# A minibinder against a SgcJ/EcaC family oxidoreductase

The target was a Saccharopolyspora protein assigned to the SgcJ/EcaC family of oxidoreductases, and the sequence used may represent one domain of it. Its binding site combined strands, helices and loops, placing aromatic and aliphatic side chains next to hydrogen-bonding groups.

Target sequence: MAVESNREAIERVVAEVQRTQRAKDAEGFLALFHPDALWTTAAGKVLIGFDAIAEFTRAVLPGASWDGEVTYEAVHVQFLRPDVAAVKVRQIYNSEGTEGAPTYVLTRESDGRWLVHVGQNTLVAS

Starting binder, 66 residues: EQSLREFVRILGEADNPVPKSAFREVARLARREGREDVARLVEAIVDNPRISPQRKLAIAQRAVAQ

Predicted structure:
């Protein structure tokens, strides 16, 4: 069997973010997070730790709506350390091209999984 | 029944751009509460692609607060 590269594993995490967001799958999305994760929403709400992220996600994601299907592209992956990566993501939220530009920091666990350790959502100003 | 003010507050906490359908709901709630001024303002901007979702929301928030 071919061994998946770290870059491919990271890109698969971003693809899973897309899948779970499109499906409004709160538990699938939360499964991607490190227990000590940090998240800042597009509106600037600061969420510290998994419990805060889970509370927010479970409250908001099932009722989320887009005027179209959101897309997520890992436009750049930069390894800060062999087991730490910064990822620049481009989101397109709707047919009018409303754009997001989140940054993720992913860390590789001892079991080889890459988890979202930090997420900063950012909406691109028009 | 959800109030105009509470609905707009909730939209401000979402982790995604506010969709056009949500702004149309703001207009509906505004009319239900007799705030035709808010409803007309929101309807005037909802389909304008030159106004970002976050700016549309800021405009709606300011209008509701008046």
């Amino acid at each position: 069997m071919a061994v998946e590269s770290n870059r491919e594993a990271i890109e698969r995490v971003v693809a899973e973010v897309q899948r779970t967001q499109r499906a409004k799958d709160a538990e699938g999305f939360l499964a991607l997070f490190h227990p000590d994760a940090l998240w800042t929403t597009a509106a600037g709400k600061v969420l510290i730790g998994f419990d805060a992220i889970a509370e927010f996600t479970r409250a908001v994601l099932p009722g989320a709506s887009w005027d179209g299907e959101v897309t997520y592209e890992a436009v750049h992956v930069q390894f800060l350390r062999p087991d730490v990566a910064a990822v620049k993501v481009r989101q397109i939220y709707n047919s009018e091209g409303t754009e997001g530009a989140p940054t993720y920091v992913l860390t590789r666990e001892s079991d080889g999984r890459w988890l979202v350790h930090v997420g900063q959502n950012t909406l691109v100003a028009s | 029944e959800q109030s105009l003010r509470e609905f707009v507050r909730i939209l401000g906490e979402a982790d995604n751009p506010v969709p056009k359908s949500a702004f149309r709901e703001v207009a509906r709630l505004a009319r239900r509460e007799g705030r035709e001024d808010v409803a007309r303002l929101v309807e005037a901007i909802v389909d304008n692609p030159r106004i970002s979702p976050q700016r549309k929301l800021a405009i709606a928030q300011r209008a509701v607060a008046q």

Nothing was measured in a laboratory: both the structures and the effects of mutations were computed.

The starting binder engaged the site mainly through the loop between helices 1 and 2. Its D15 hydrogen-bonded to target W39, N121 and the backbone of A42, while its P17 rested against target Y93, T98 and L123. The binder's N16, P19 and K20 lined the target loop from S65 to D67, and helix 4 added contacts through P53 and Q54.

Each variant was made from the best design so far, called the incumbent, and compared with it. Residues below belong to the binder unless identified as the target's.

## The loop and the start of helix 2

Variant 1 combined Q2L with K20R and was predicted to impair binding. Q2, near the N-terminus, had no lasting partner, whereas K20 in helix 2 had formed a salt bridge with target E96 and a backbone hydrogen bond to target D67. The variant could not be placed reliably on the target. Since arginine retains the positive charge, the old contacts offered no clear explanation.

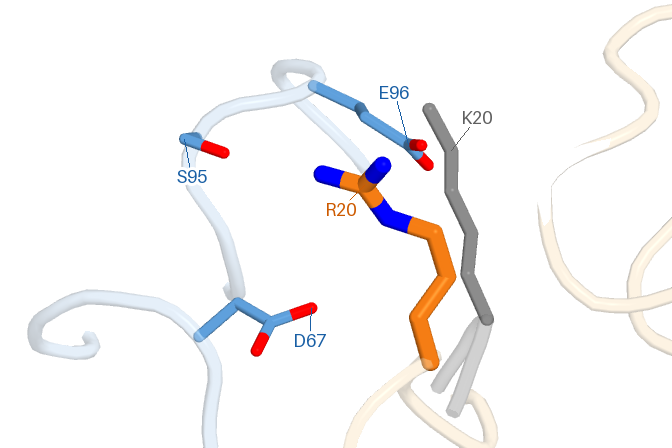
K20R near target D67, S95 and E96, with the old side chain gray, the new one orange and target residues blue. The close-ups each come from a single predicted structure, whose polar contacts are dashed; the text goes by what most predictions agree on, which may be fewer bonds.

With P17F and R50F, variant 2 had reduced predicted binding. P17 had fitted against target Y93, T98 and L123, while R50, in a later loop, had only grazed target S126. No dependable complex emerged. Phenylalanine is larger than proline and releases its backbone constraint, which may have disturbed the loop, although the two mutations were not separated.

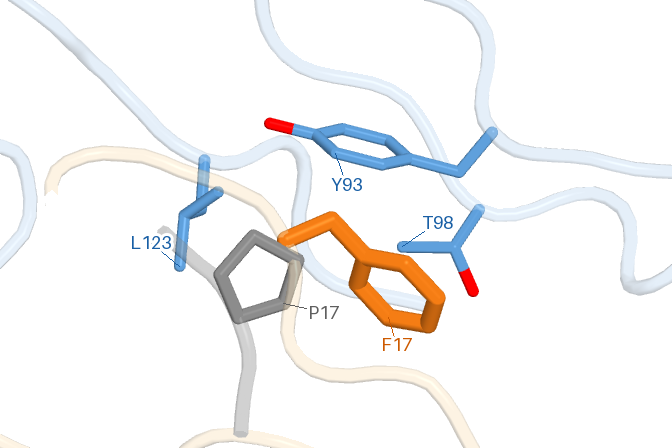
P17F beside target Y93, T98 and L123.

Variant 3 carried A14V, P19N and S21Y, and computed binding went down. In the loop, P19 had lain against target S65 and D67, and A14 had brushed target A43. S21 in helix 2 had made only marginal contact. The new binding geometry was uncertain, leaving a more flexible loop or poorly accommodated bulk as possible causes.

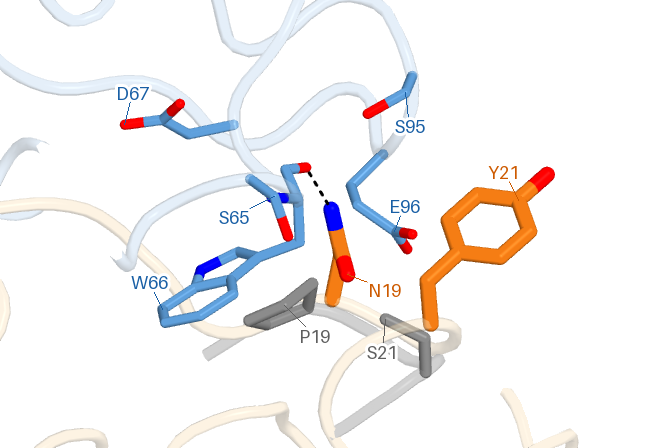
P19N and S21Y with target S65, W66 and D67.

P17V, P19K and Q54E, in variant 4, were together expected to reduce affinity. They replaced both loop prolines and put a charge on helix 4 where Q54 had met the nonpolar target L123. The binder's placement became unclear. Because proline restricts the backbone, losing both rings plausibly made the loop less ready to bind.

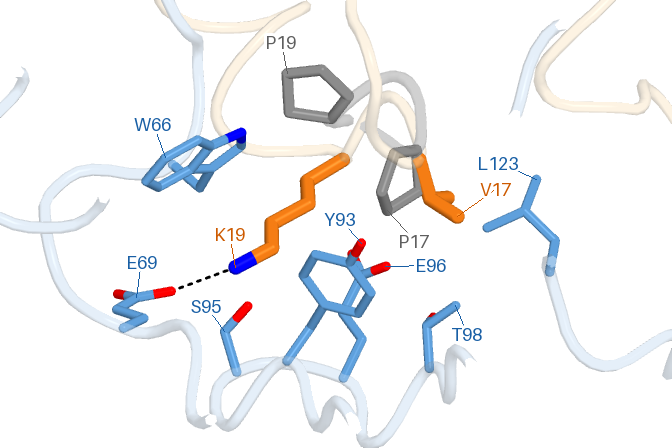
P19K and P17V among target W66, Y93, E96, T98 and L123.

Variant 5, K20N with S52V, was predicted to be harmful. Asparagine could not reproduce the salt bridge from K20 to target E96, and the loop residue S52 had been only at the fringe of target S126. Without a trustworthy model of the complex, the decline could not be assigned to either mutation.

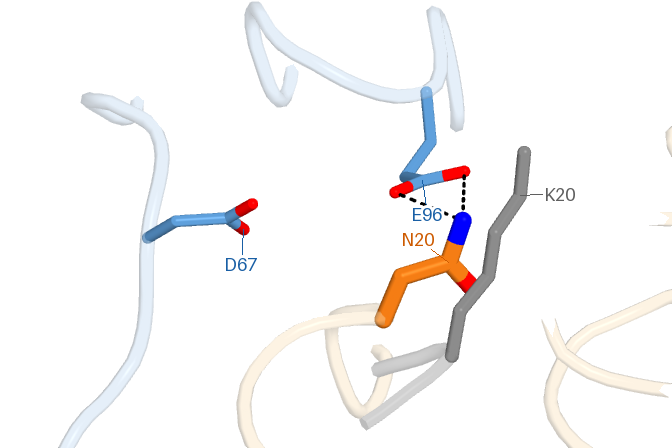
K20N alongside target D67 and E96.

## Around loop positions 15 and 16

For variant 6, bearing E13D, A14V and D15L, predicted binding was reduced. E13 in helix 1 and its neighbor A14 had scarcely reached the target. D15, however, had supplied hydrogen bonds to target W39, A42 and N121 while lying against target T41 and F56. A leucine side chain cannot make those bonds, a likely reason that no convincing bound arrangement was found.

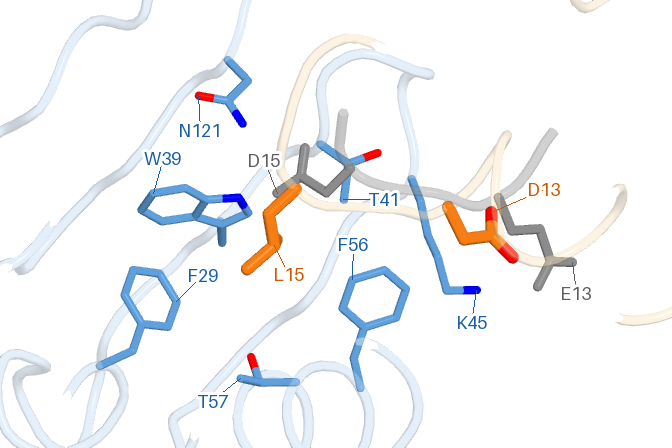
D15L and E13D with target W39, T41, F56 and N121.

Variant 7 brought together E13D, K20Q and R50E and was predicted to impair binding. It shortened a side chain near target F56, neutralized the partner of target E96 and reversed a charge near target S126. Its orientation on the target was unresolved, and the old contacts did not single out a cause.

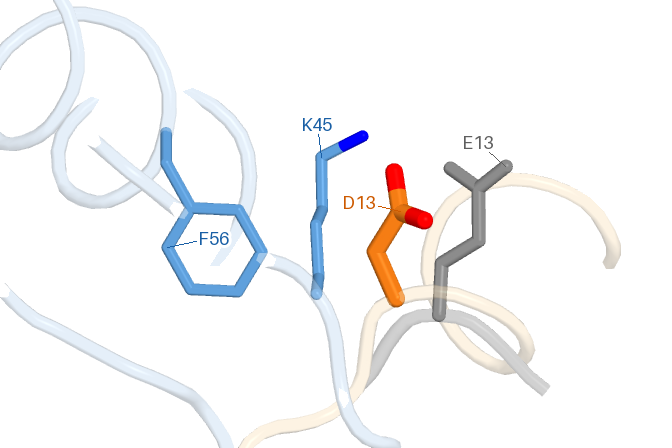
E13D next to target K45 and F56.

D15R and K20P made up variant 8, for which computed binding fell. Arginine put a long cation where a compact hydrogen-bond acceptor had met target W39 and N121. Proline removed the charge and backbone NH at position 20, which had engaged target E96 and D67. Either could have contributed to the poorly defined complex. The starting design remained the incumbent.

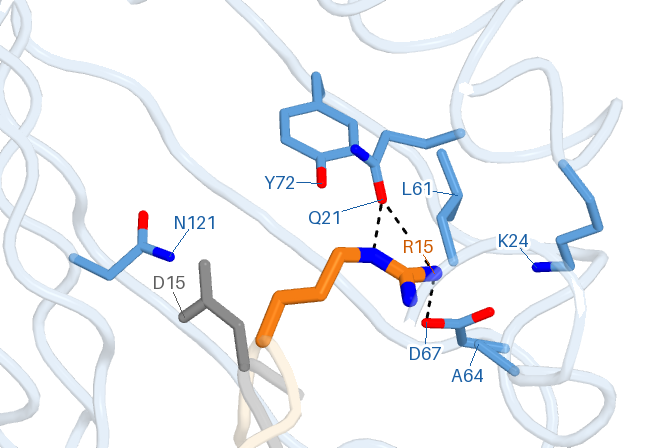
D15R with target Q21, K24, D67, Y72 and N121.

Variant 9 paired R5E with N16Q and was predicted to improve binding. Position 5 in helix 1 had no persistent contact before or after. N16 had hydrogen-bonded to the backbone of target S65 and touched target W66 and Y93, whereas Q16, one methylene longer, hydrogen-bonded to target Y93.

The binder also shifted. In helix 1, F7 now met target W66, and I10 met target G63 and A64. In exchange, D15 left target F56, P19 left target S65, and K20 lost its backbone bond to target D67. The longer amide may have favored a seating that brought helix 1 into play, although R5E could also have contributed. This variant became the incumbent, carrying both mutations forward.

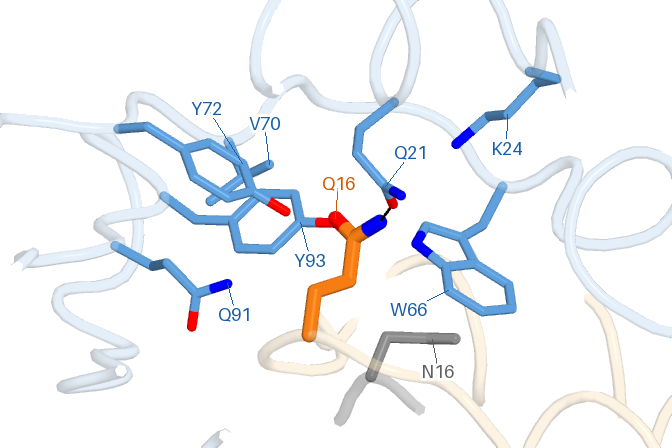
N16Q among target Q21, W66, V70, Q91 and Y93.

## The N-terminus and the target's G63 to S65 segment

Variant 10 applied Q2L and K20R to the new incumbent, and predicted binding was reduced. In the shifted complex, Q2 had hydrogen-bonded to target S65 and the backbone of target G63, while K20 had lain along target E96 and bonded to it through the backbone. No reliable placement was obtained. Losing the Q2 amide may have mattered, but the same pair had also fared poorly before those bonds existed.

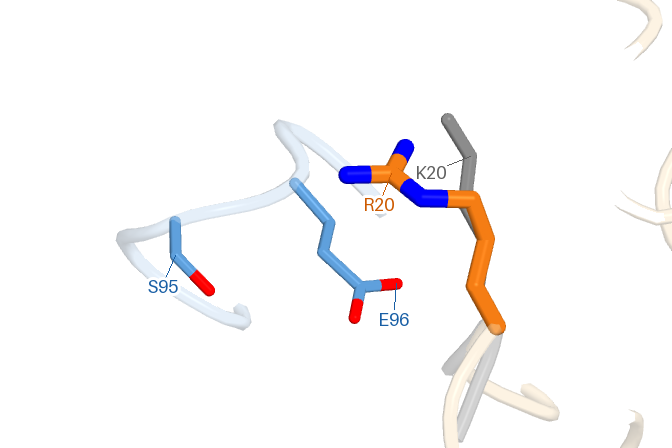
K20R near target S95 and E96, with the variant laid onto the earlier design's pose.

Q2L and E43L, in variant 11, were expected to reduce affinity greatly. E43 in helix 3 had made no regular contact, so the only direct interactions at stake were those of Q2 with target G63 and S65. The complex became indeterminate. Leucine's inability to form side-chain hydrogen bonds was one plausible cause, and an effect of E43L on the binder's own structure was another.

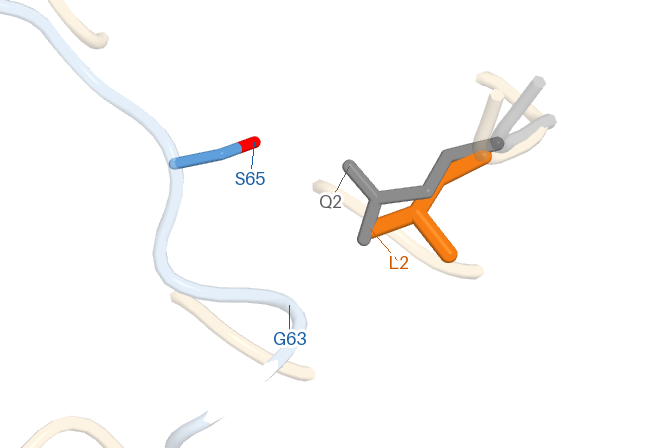
Q2L beside target G63 and S65, with the variant superimposed on the earlier design's pose.

In variant 12, Q2M and Q16G sent computed binding down. M2 no longer held on to target G63 or S65. G16 gave up the hydrogen bond to target Y93 and only skimmed target A42, Y93 and L123, while I10 lost touch with target A64. The pattern suggested that one or both glutamines had helped to seat the binder.

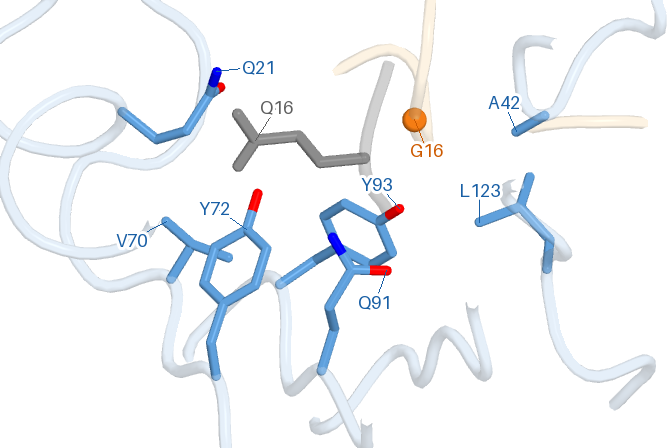
Q16G with target A42, Q91, Y93 and L123.

## The end of helix 1 and the adjoining loop

Variant 13 contained E13P and P19Q and was predicted to be very harmful. In the incumbent, E13 leaned on target F56 and P19 on target W66. The variant had no well-defined bound position. A new proline could have distorted the end of helix 1, while glutamine at 19 removed a rigid ring well suited to an aromatic face.

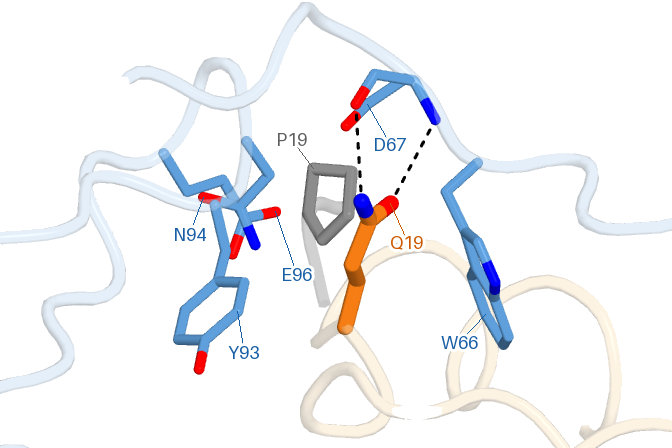
P19Q near target W66, D67 and Y93.

With E13D and P17V, variant 14 showed a large drop in computed binding. Aspartate shortened the side chain that had reached target F56, and valine replaced the ring nestled among target Y93, T98, E99 and L123. The new contacts could not be established. Valine is nonpolar too, so any cost at position 17 probably concerned shape or backbone geometry.

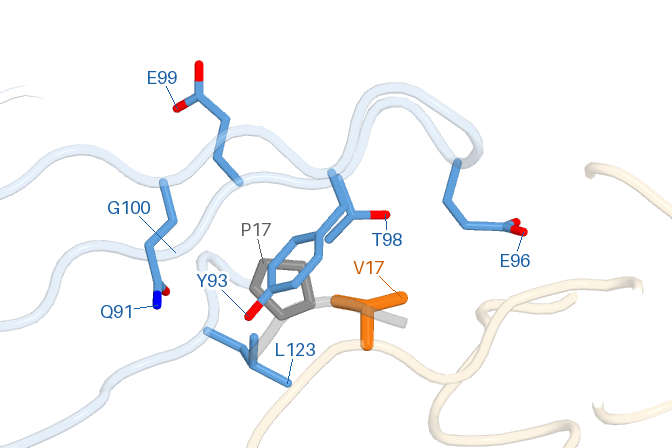
P17V among target Y93, T98, E99 and L123.

Variant 15, A14K with P19F, was predicted to impair binding severely. Both original loop residues had touched target W66, and their replacement left no credible docking. Lysine may have brought a charge into nonpolar surroundings, and phenylalanine may have crowded the tryptophan or loosened the loop.

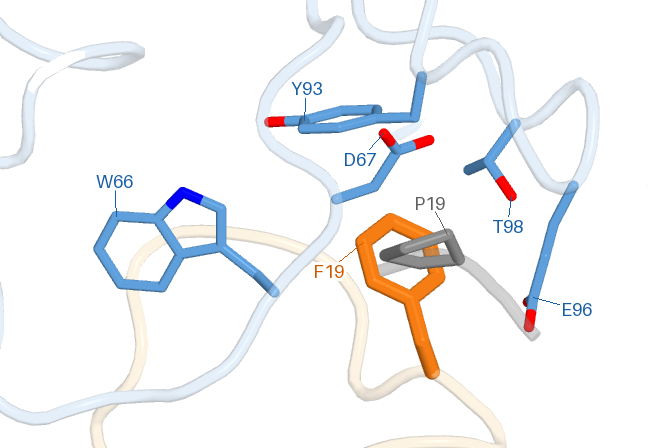
P19F beside target W66, D67 and Y93.

E13D and P17M, in variant 16, sharply reduced predicted binding. The affected contacts were again those of E13 with target F56 and of P17 with the patch around target Y93 and L123, and again the complex was unresolved. Flexible methionine, like valine, might have been a poor substitute for proline, but E13D was shared by both variants and could equally have been responsible.

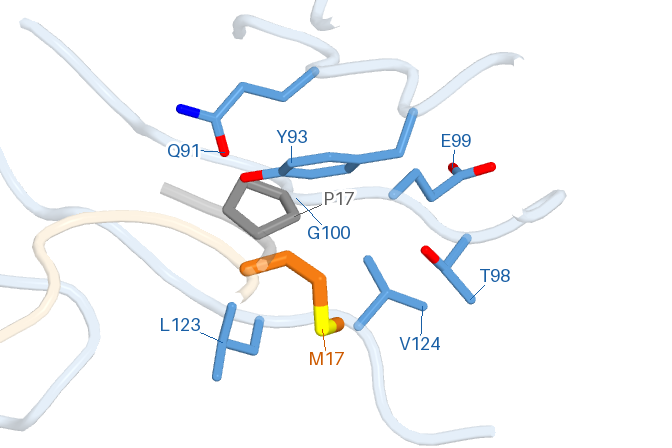
P17M with target Y93, T98, E99 and L123.

Variant 17 combined L11A, A14L and K20R and was expected to enhance affinity greatly. In helix 1, the smaller A11 kept contact with target W66. Whereas A14 had met only that tryptophan, L14 also reached target V60, L61 and A64. R20 stayed against target E96 but lacked the earlier backbone hydrogen bond. Elsewhere, E13 gained contact with target V60, Q16 reached target V70, and the D15 backbone bonded to target Q91.

Leucine covering a hydrophobic patch beyond alanine's reach was the most suggestive change, perhaps with L11A making room, but no mutation was tested alone. All three passed into the new incumbent.

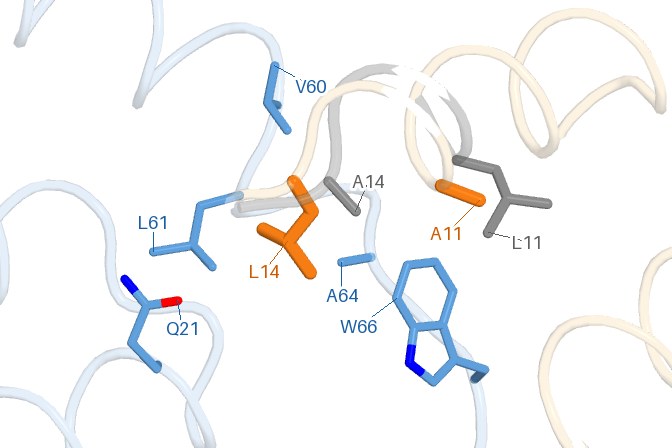
A14L and L11A with target V60, L61, A64 and W66.

## The flank around helices 2 and 4

For variant 18, with P19L and Q54N, computed binding went down steeply. P19 had by then rested against both target W66 and Y93, and Q54 in helix 4 against target L123. The variant could not be positioned with any certainty. Leucine preserved nonpolar character without proline's rigidity, and the shorter asparagine may have fallen short of its partner, so either change might have mattered.

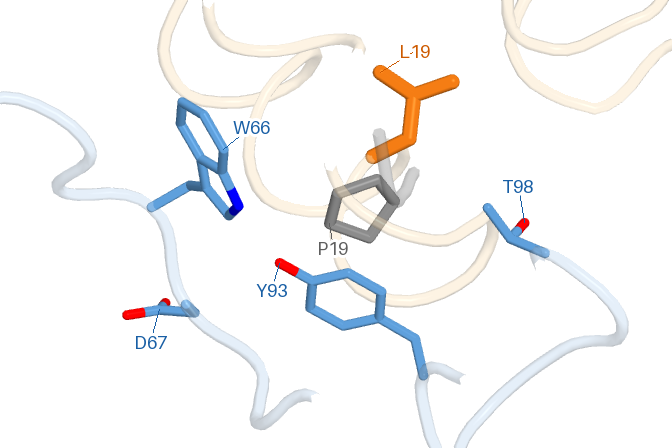
P19L near target W66, D67, Y93 and T98, with the variant overlaid on the earlier design's pose.

Variant 19 introduced R20N and R55E, which together were predicted to be helpful. R20 had touched target E96, but N20 had no stable partner, and position 55 in helix 4 had none before or after. The contacts therefore did not explain the gain, though they showed that a positive charge at position 20 was dispensable in this background. Both mutations were kept.

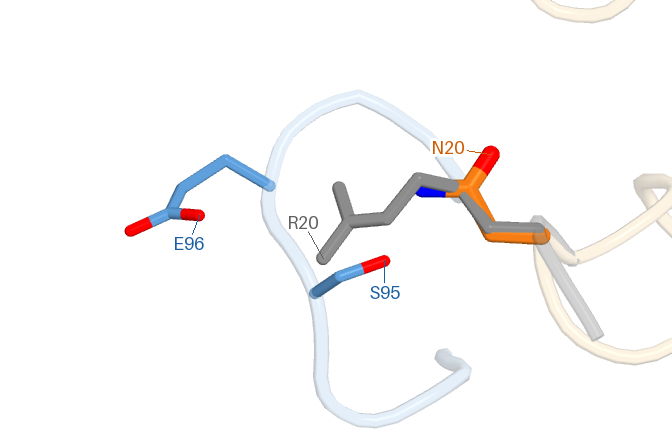
R20N alongside target S95 and E96.

## The whole interface

Variant 19 was the best design overall, with a confidently modelled interface and predicted binding far better than that of the start.

Final sequence: EQSLEEFVRIAGELDQPVPNSAFREVARLARREGREDVARLVEAIVDNPRISPQEKLAIAQRAVAQ

Its net mutations were R5E, L11A, A14L, N16Q, K20N and R55E.

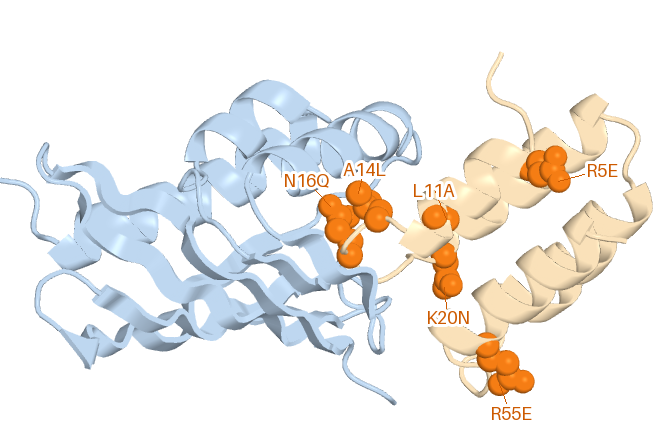
The final complex, with the target pale blue, the binder pale orange and side chains that differ from the start as orange spheres.

## What this target wants from a binder

The predictions favored a loop offering both hydrogen bonds and close nonpolar fit. Position 15 suited a short acceptor, aspartate, bonded to target W39, N121 and the A42 backbone. Position 16 suited a long amide, glutamine, which in the final complex bonded to target Q21 and Y93. Position 14 suited leucine, set against target V60, L61, A64 and W66. Prolines at 17 and 19 covered the surface around target Y93, L123 and W66.

Around that core, the favored design enclosed target W66 with the nonpolar F7, I10, A11 and A22, and laid E13 along target F56 and V60. Polar side chains served the edges, with Q2 bonding to target G63 and S65 and S21 to target D67. P53 and Q54 met target T98 and L123, while position 20 needed no salt bridge.

The predictions disfavored variants that replaced D15 or either loop proline, made Q2 nonpolar, stripped the side chain from position 16, put aspartate or proline at 13, or put lysine or valine at 14. Because every variant carried several mutations, these preferences were inferences from combinations, best supported where repeated outcomes agreed with the modelled contacts.